Editing a minibinder against a hydrolase

The target is a hydrolase, or possibly one domain of it, and the binder is a helical minibinder of 63 residues.

Target sequence: MNRKLLAICFDFGDTLVDEGSEVKDETATTLHAELIPGAAELIRELKRRSYRLALVADGRPGTYFNVLTHFDLYRLFDAIAISELIGVEKPDPRLFIAALDQLGIDRKDYARTVMVGNHLARDVKGANKLGMISVWIDWAARRPKVPADPSEIPQYTIKEPLDLLDLLQVLETPQGG

Starting binder: GVYEEMNGFFKAVDDYMYSGKISLEEVKKKAEETKEEVRKKYSPEMAKQASDFIDYVIEAISK

Computed backbone of the complex, before any changes:
């Protein structure tokens, strides 16, 4: 199957993981947390559909290993870019590029990659600056919901993880004309 | 769970990155010790995931 989209990149907290459920140690590394309803099913289904998956996350390295291995999801990610290890945070393009480089995706193909995240000023802005397809997930009640400027305007908005499956189907469907 | 075996490695990474108290070579030694501990205590699949993640971290901090 020839797919229009090459890869789906994900933020972590309040995108896949319920950030309010995190239990952390003294170094602020998350030991365990709950997933947002539908997040595990989404990741497994995307992998079943043979999408390449990346994590693009601001935080402590142990957080992602601890939580993802607990839910048997770590092995499904093809790339991981963690801000503490790379030395920059979103919306700095270098964090996104680090993930895309691990996937072997060249700049000419960035428009065929999706970034899903809950933070307009970080996830959406970073994706927009690179020409990725930006998808804002408006699940967490506490986040700002109004773009501060055009760079924070998402191309698409979803409310919960599984909504992404219908959106991807639309994005993969050839448009008439 | 497996994070208990991984904690020593993550502390070594912090000591290297932020305090300068240990060398990259010392972090690499701790990395190999941690891989062995996980291989002994956990499934082959968990051991592979831990080894892969440890290698990723080492590569990242070596740059």
């Amino acid at each position: 199957m020839n797919r229009k989209l090459l890869a789906i990149c994900f933020d972590f907290g309040d995108t896949l993981v319920d950030e309010g459920s995190e239990v952390k140690d003294e170094t602020a590394t998350t030991l365990h947390a709950e997933l947002i309803p539908g997040a595990a099913e989404l990741i497994r289904e995307l992998k079943r559909r043979s999408y390449r998956l990346a994590l693009v996350a601001d935080g402590r390295p142990g957080t992602y290993f601890n939580v993802l291995t607990h839910f048997d999801l770590y092995r499904l990610f093809d790339a991981i870019a963690i801000s503490e290890l790379i030395g920059v945070e979103k919306p700095d393009p270098r964090l996104f590029i680090a993930a895309l480089d691990q996937l072997g995706i060249d700049r000419k193909d960035y428009a065929r990659t999706v970034m899903v995240g809950n933070h307009l000023a970080r996830d959406v802005k970073g994706a927009n600056k690179l020409g990725m397809i930006s998808v804002w997930i408006d699940w967490a009640a506490r986040r700002p919901k109004v773009p501060a400027d055009p760079s924070e305007i998402p191309q698409y908005t979803i409310k919960e993880p599984l909504d992404l499956l219908d959106l991807l189907q639309v994005l993969e469907t050839p448009q008439g004309g | 769970g497996v994070y208990e075996e991984m904690n020593g490695f993550f502390k070594a990474v912090d000591d290297y990155m932020y305090s300068g108290k240990i060398s990259l070579e010392e972090v690499k030694k701790k990395a190999e010790e941690t891989k062995e501990e996980v291989r002994k205590k956990y499934s082959p699949e968990m051991a592979k995931q831990a080894s892969d993640f440890i290698d990723y971290v080492i590569e990242a901090i070596s740059k």

The site combines helical target residues, including P61, G62, F65, Y74, R75, E84 and L85, with strand residues I80 and I82 and loop residues such as T27, L31 and R60. The binder meets it with helices 1 and 3. All structures and outcomes here come from computer prediction, and none is an experimental measurement.

Each design is made from, and compared with, the best one so far, called the parent.

Design 1 changes Q to N at position 49, in binder helix 3. We need a binder at least as good as the parent. Does this one clear that bar?

Prediction: No, it falls far short. The binder's Q49 rests against target Y74 and hydrogen bonds to the backbone of target R75. N49 keeps the Y74 contact but loses the bond. Asparagine carries the same amide on a chain one carbon shorter, so reach may be the problem.

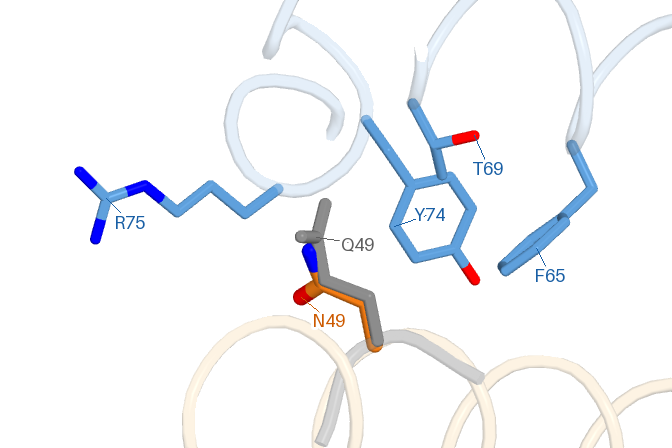
Q to N at binder position 49 near target Y74 and R75, with the old side chain gray, the new one orange and target residues blue. Dashes in these pictures mark polar contacts in a single prediction; the text goes by what most predictions agree on, which may be fewer bonds.

Design 2 changes Q to E at position 49. Does it still hold onto the target as well as the parent?

Prediction: Yes, and even better. E49 stays against target Y74, though it too loses the backbone bond to R75, so that bond is evidently dispensable. Binder E45 gives up both a salt bridge with target R75 and an unfavorable approach to target D72. Glutamate preserves glutamine's length, but the contacts do not clearly explain the gain. This design becomes the parent.

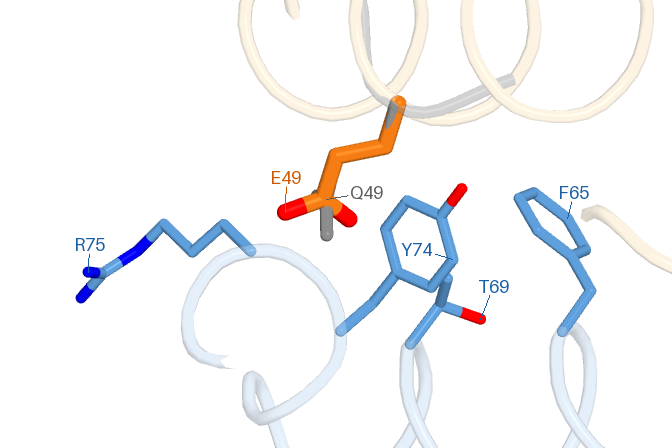
Q to E at binder position 49, with target F65, T69, Y74 and R75.

Design 3 changes Y to Q at position 18, in helix 1. Does it lose affinity for the target?

Prediction: Yes, affinity is lost. The binder's Y18 lies against target E84 and hydrogen bonds to it, whereas Q18 only grazes E84 and R60. A new contact between binder M17 and target L85 does not compensate. Tyrosine probably suits this spot because it offers both a broad ring and a hydroxyl that reaches the carboxylate. Y18 stays.

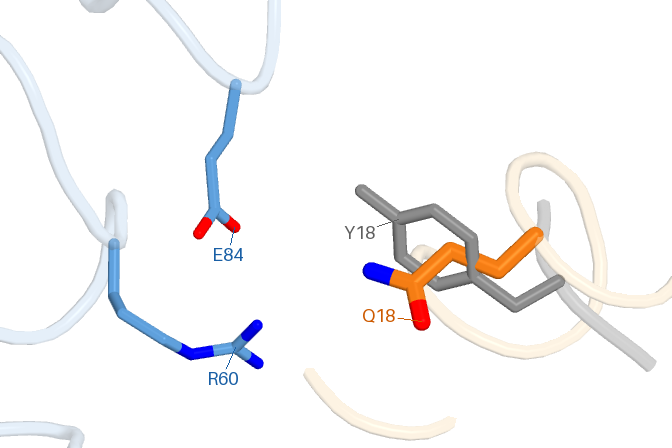
Y to Q at binder position 18, with target R60 and E84.

Design 4 changes Y to I at position 3, in helix 1, and F to L at position 53, in helix 3. Is it at least as good as the parent?

Prediction: No, it is far worse. In the parent, binder Y3 touches target L31 and N66, while binder F53 nestles among target P61, F65, Y74 and I82. The edited binder cannot be placed on the target with confidence, so there are no new contacts to read. Leucine may underfill that hydrophobic patch, but either edit or both could be responsible. Neither is kept.

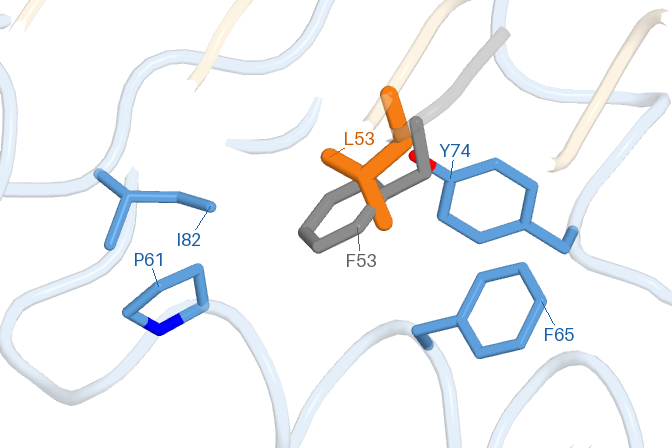
F to L at binder position 53, with target P61, F65, Y74 and I82.

Design 5 changes D to K at position 14, in helix 1. Does its grip on the target equal the parent's?

Prediction: Yes, it holds about as well. The binder's D14 forms a salt bridge with target R60 but sits near the like charge of target E84. K14 reverses this, pairing with E84 and lying close to R60. It also touches target T27, and binder M17 meets E84. With opposite charges side by side on the target, either charge on the binder seems to buy an attraction at the cost of a repulsion. The parent is unchanged.

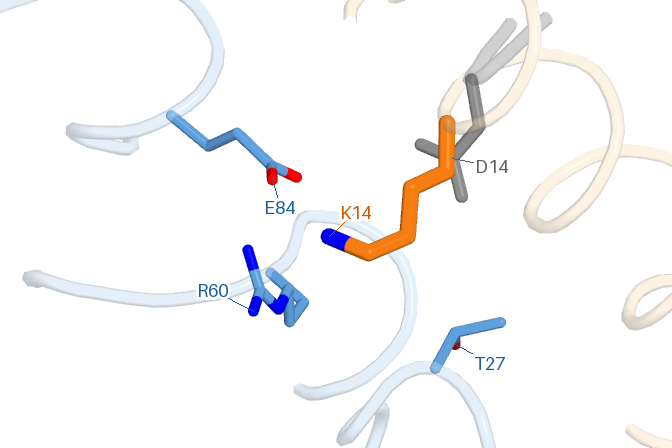
D to K at binder position 14, with target T27, R60 and E84.

Design 6 changes F to H at position 10, in helix 1. Does affinity drop?

Prediction: Yes, sharply. The binder's F10 lies over target G62, where the lack of a side chain leaves room for a ring. H10 keeps that contact and adds a hydrogen bond to target N66, and binder D14 now touches target T27. However, binder F53 loses contact with target I82. A smaller, more polar ring probably fits this nonpolar spot poorly, even with the extra bond. F10 stays.

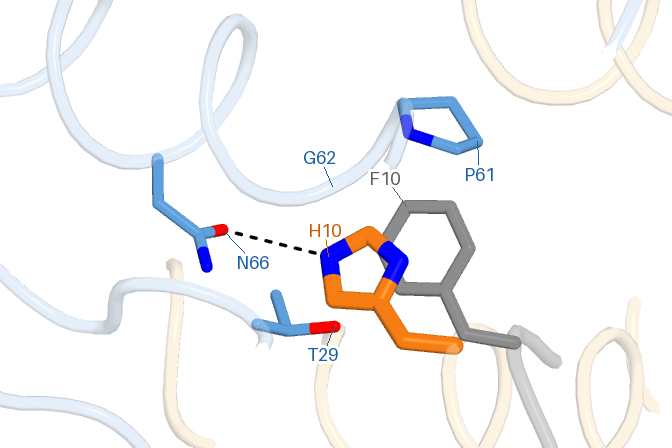
F to H at binder position 10, with target P61, G62 and N66.

Design 7 changes E to T at position 49. Does it meet the standard set by the parent?

Prediction: No, it misses by a wide margin. T49 touches target Y74, as E49 does, but binder M46 loses its contact with target T69. Threonine is short and branches next to the backbone, which helices tend to disfavor. As with asparagine, lost length is a plausible cause. The edit is dropped.

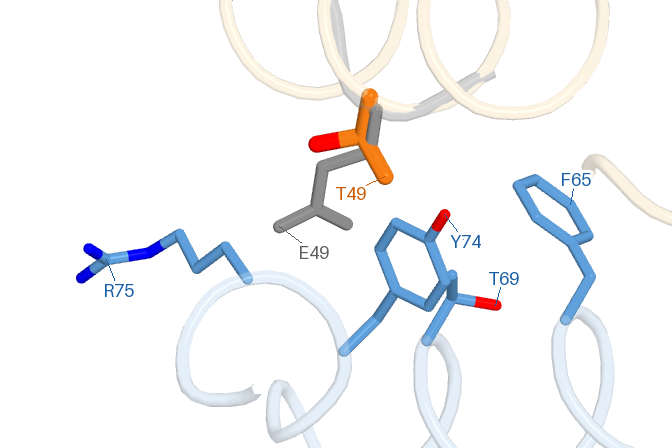
E to T at binder position 49, with target F65, T69, Y74 and R75.

Design 8 changes E to A at position 49. Does it hold the target as firmly as the parent?

Prediction: No, it holds on far less well. A49 still touches target Y74, so the contacts alone do not explain the loss. Alanine is comfortable in helices, which argues against helix stability as the common problem at this position. What N, T and A share is a shorter reach than Q or E. E49 stays.

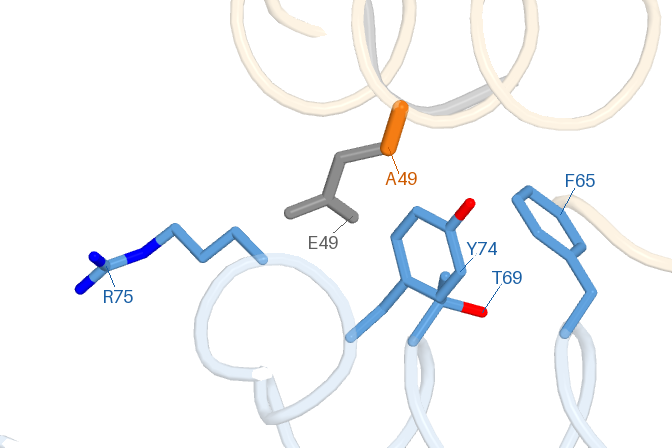
E to A at binder position 49, with target F65, T69, Y74 and R75.

Design 9 changes A to Q at position 50, in helix 3. Does this cost affinity?

Prediction: Yes, affinity falls. Both side chains touch target F65, but the surrounding contacts shift. Binder Y3 moves from target L31 to F65, binder V2 picks up L31, and binder M46 leaves target T69. The larger, polar glutamine may crowd a place where alanine lets the helix sit close. A50 is retained.

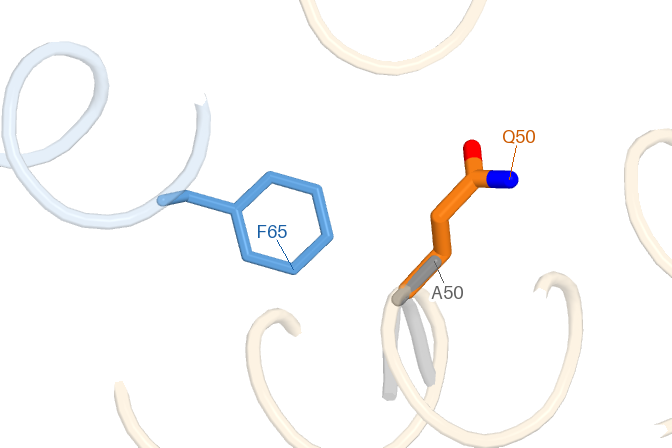
A to Q at binder position 50, with target F65.

Design 10 changes K to E at position 48, in helix 3. Does it reach the parent's level?

Prediction: Yes, and surpasses it. Neither K48 nor E48 makes a lasting contact with the target. One turn along the binder helix, however, D52 now presses against target Y74 and hydrogen bonds to it, and the backbone of binder F53 also bonds to Y74. The effect appears indirect, perhaps because the charge reversal frees D52 from an attraction to lysine. This design becomes the parent.

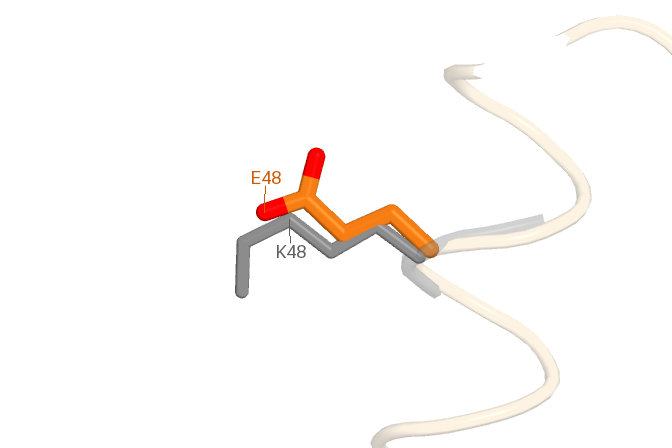
K to E at binder position 48, with no target residue near enough to be drawn.

Design 11 changes D to Y at position 14, in helix 1, and Y to F at position 56, in helix 3. Does it hold on as well as the parent?

Prediction: Yes, and better still. The binder's Y14 lies against target T27 and R60, replacing D14's salt bridge with R60 and its repulsion from E84. Binder F56 gives up tyrosine's hydrogen bond to the backbone of target I80 and instead packs against I80, while keeping L85.

Elsewhere, binder Y3 meets target N66, F10 meets F65, and K11 forms a salt bridge with E26. Binder V2 and A50 leave target F65, and D52 no longer packs against Y74. A neutral ring may sidestep the mixed charges near position 14, and phenylalanine may suit the nonpolar I80 and L85, but neither edit can be credited alone. Both pass into the new parent.

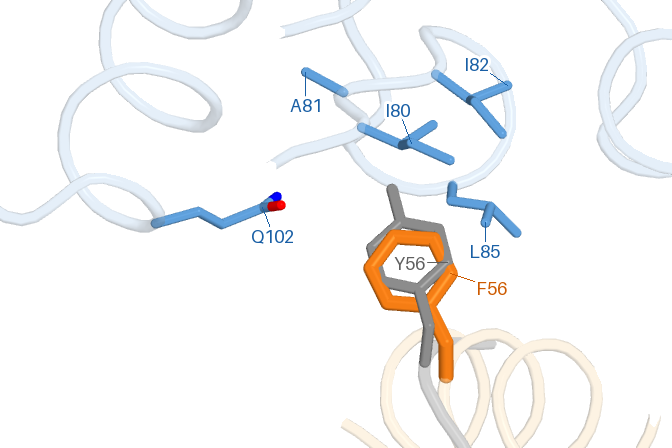
Y to F at binder position 56, with target I80, I82 and L85.

Design 12 changes Y to R at position 3, in helix 1, and E to D at position 59, in helix 3. Does it give up affinity?

Prediction: No, affinity is roughly preserved. The binder's Y3 rests on target L31, H32 and N66. R3 loses H32, keeps the others and hydrogen bonds to the backbone of L31. Binder N7 gains a bond to target N66 and A50 regains F65, while M46 loses T69. Position 59 has no stable target contact with either residue. Gains and losses seem to balance, and the parent stands.

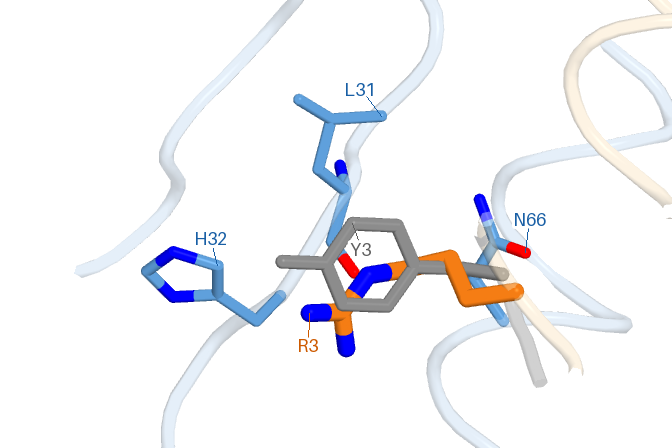
Y to R at binder position 3, with target L31, H32 and N66.

Design 13 changes only Y to R at position 3. Does it clear the parent's bar?

Prediction: Yes, it roughly matches it. The same contacts change as in design 12, which suggests that they follow from R3 and that the edit at position 59 matters little. Arginine's long chain and flat tip can apparently stand in for tyrosine against these target residues. With no clear gain, Y3 stays.

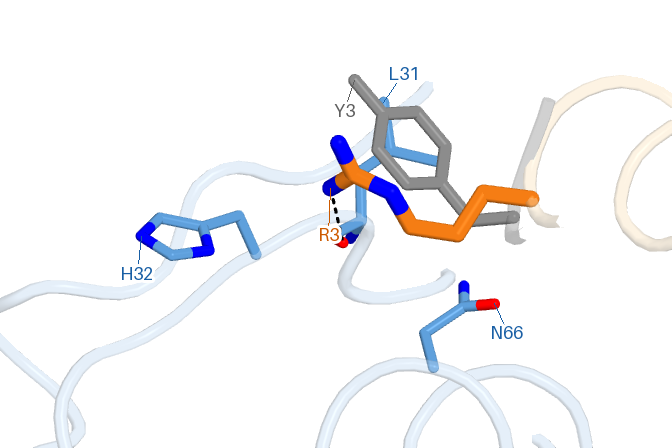
The single edit of Y to R at binder position 3, with target L31, H32 and N66.

Design 14 changes E to Q at position 49. Is its hold as good as the parent's?

Prediction: Yes, about as good. In this parent, binder E49 touches target Y74 and forms a salt bridge with R75, but lies near the negative D72. Q49 rests against Y74 and R75 with neither the attraction nor the repulsion. Glutamate's advantage in design 2 thus seems to depend on the surrounding binder, with length the more consistent requirement. E49 is kept.

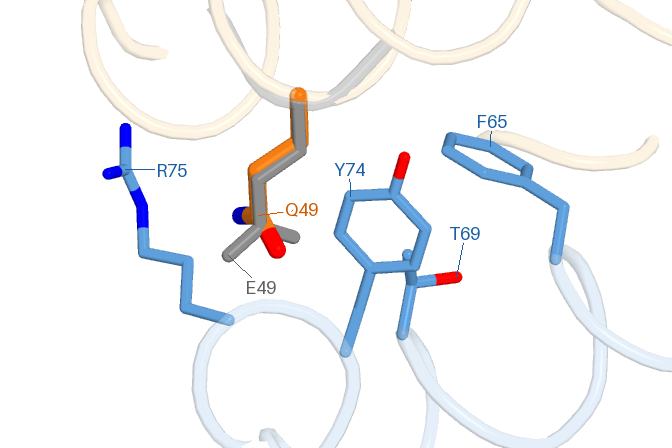
E to Q at binder position 49, with target F65, T69, Y74 and R75.

Design 15 changes I to V at position 61, near the end of helix 3. Is any affinity lost?

Prediction: No, it stays about the same. The binder's I61 only brushes target L85, and V61 does likewise. Removing a carbon from such a marginal contact probably changes little. The parent remains.

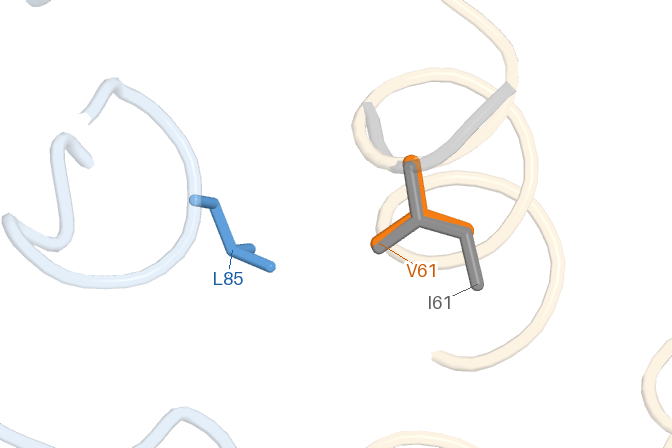
I to V at binder position 61, with target L85.

Design 16 changes Y to R at position 3, in helix 1, and E to D at position 45, in helix 3. Does it measure up to the parent?

Prediction: Yes, it comes out about level. Binder R3 bonds to the backbone of target L31 and touches N66, but lacks Y3's packing against L31 and H32. Binder E45 hardly reaches target R75, whereas D45 forms a salt bridge with it and adds a hydrogen bond through its own backbone. Binder A50 again meets target F65. The added polar contacts bring no clear benefit, and neither edit is kept.

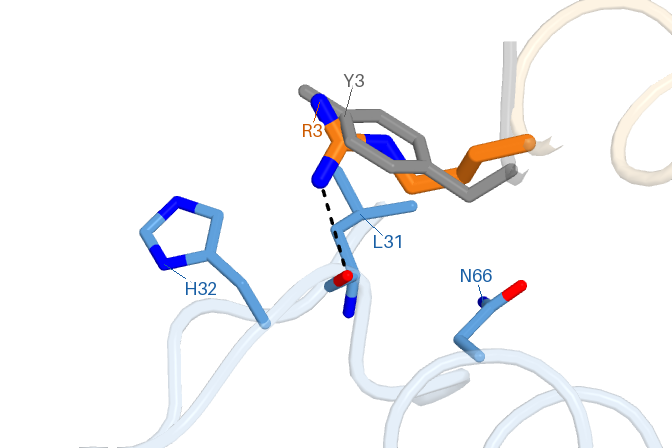
Y to R at binder position 3, with target L31, H32 and N66.

The best design overall is design 11. It carries D to Y at position 14, K to E at position 48, Q to E at position 49 and Y to F at position 56. It is predicted to be far better than the starting binder, and its interface is modelled with confidence.

Final binder: GVYEEMNGFFKAVYDYMYSGKISLEEVKKKAEETKEEVRKKYSPEMAEEASDFIDFVIEAISK

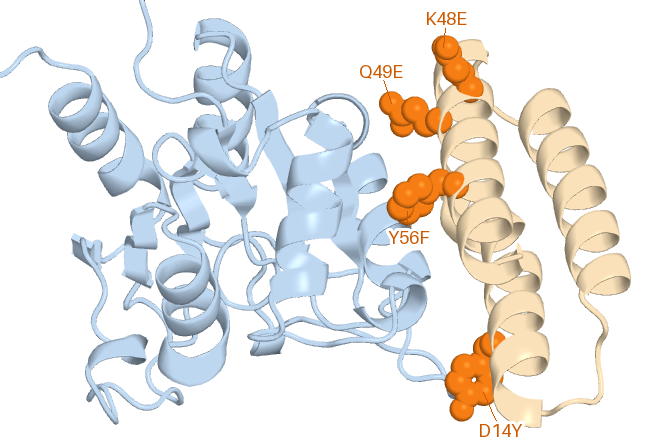
The whole final complex, with the target pale blue, the binder pale orange and the side chains that differ from the start as orange spheres.

Against this target, the predictions favor a nonpolar center. Binder F10 covers target G62 and F65, with M6 also on F65. Binder F53 sits among target P61, F65, Y74 and I82, while F56, V57 and A60 gather around L85. The small alanine is preferred to glutamine at binder position 50.

Around that center, they favor a long side chain, E or Q, at binder position 49 beside target Y74 and R75, and tyrosine at position 18 against target E84. Glutamate at position 48 seems to help indirectly. Tyrosine at position 14 and phenylalanine at position 56 are supported as a pair. Position 3 accepts Y or R, and positions 45, 59 and 61 appear to tolerate conservative edits.

The predictions argue against shortening position 49, putting histidine at 10 or glutamine at 18 or 50, and combining isoleucine at 3 with leucine at 53. In these models, an extra hydrogen bond or salt bridge is no guarantee of improvement, and side chains that fit and reach the target surface appear to matter more.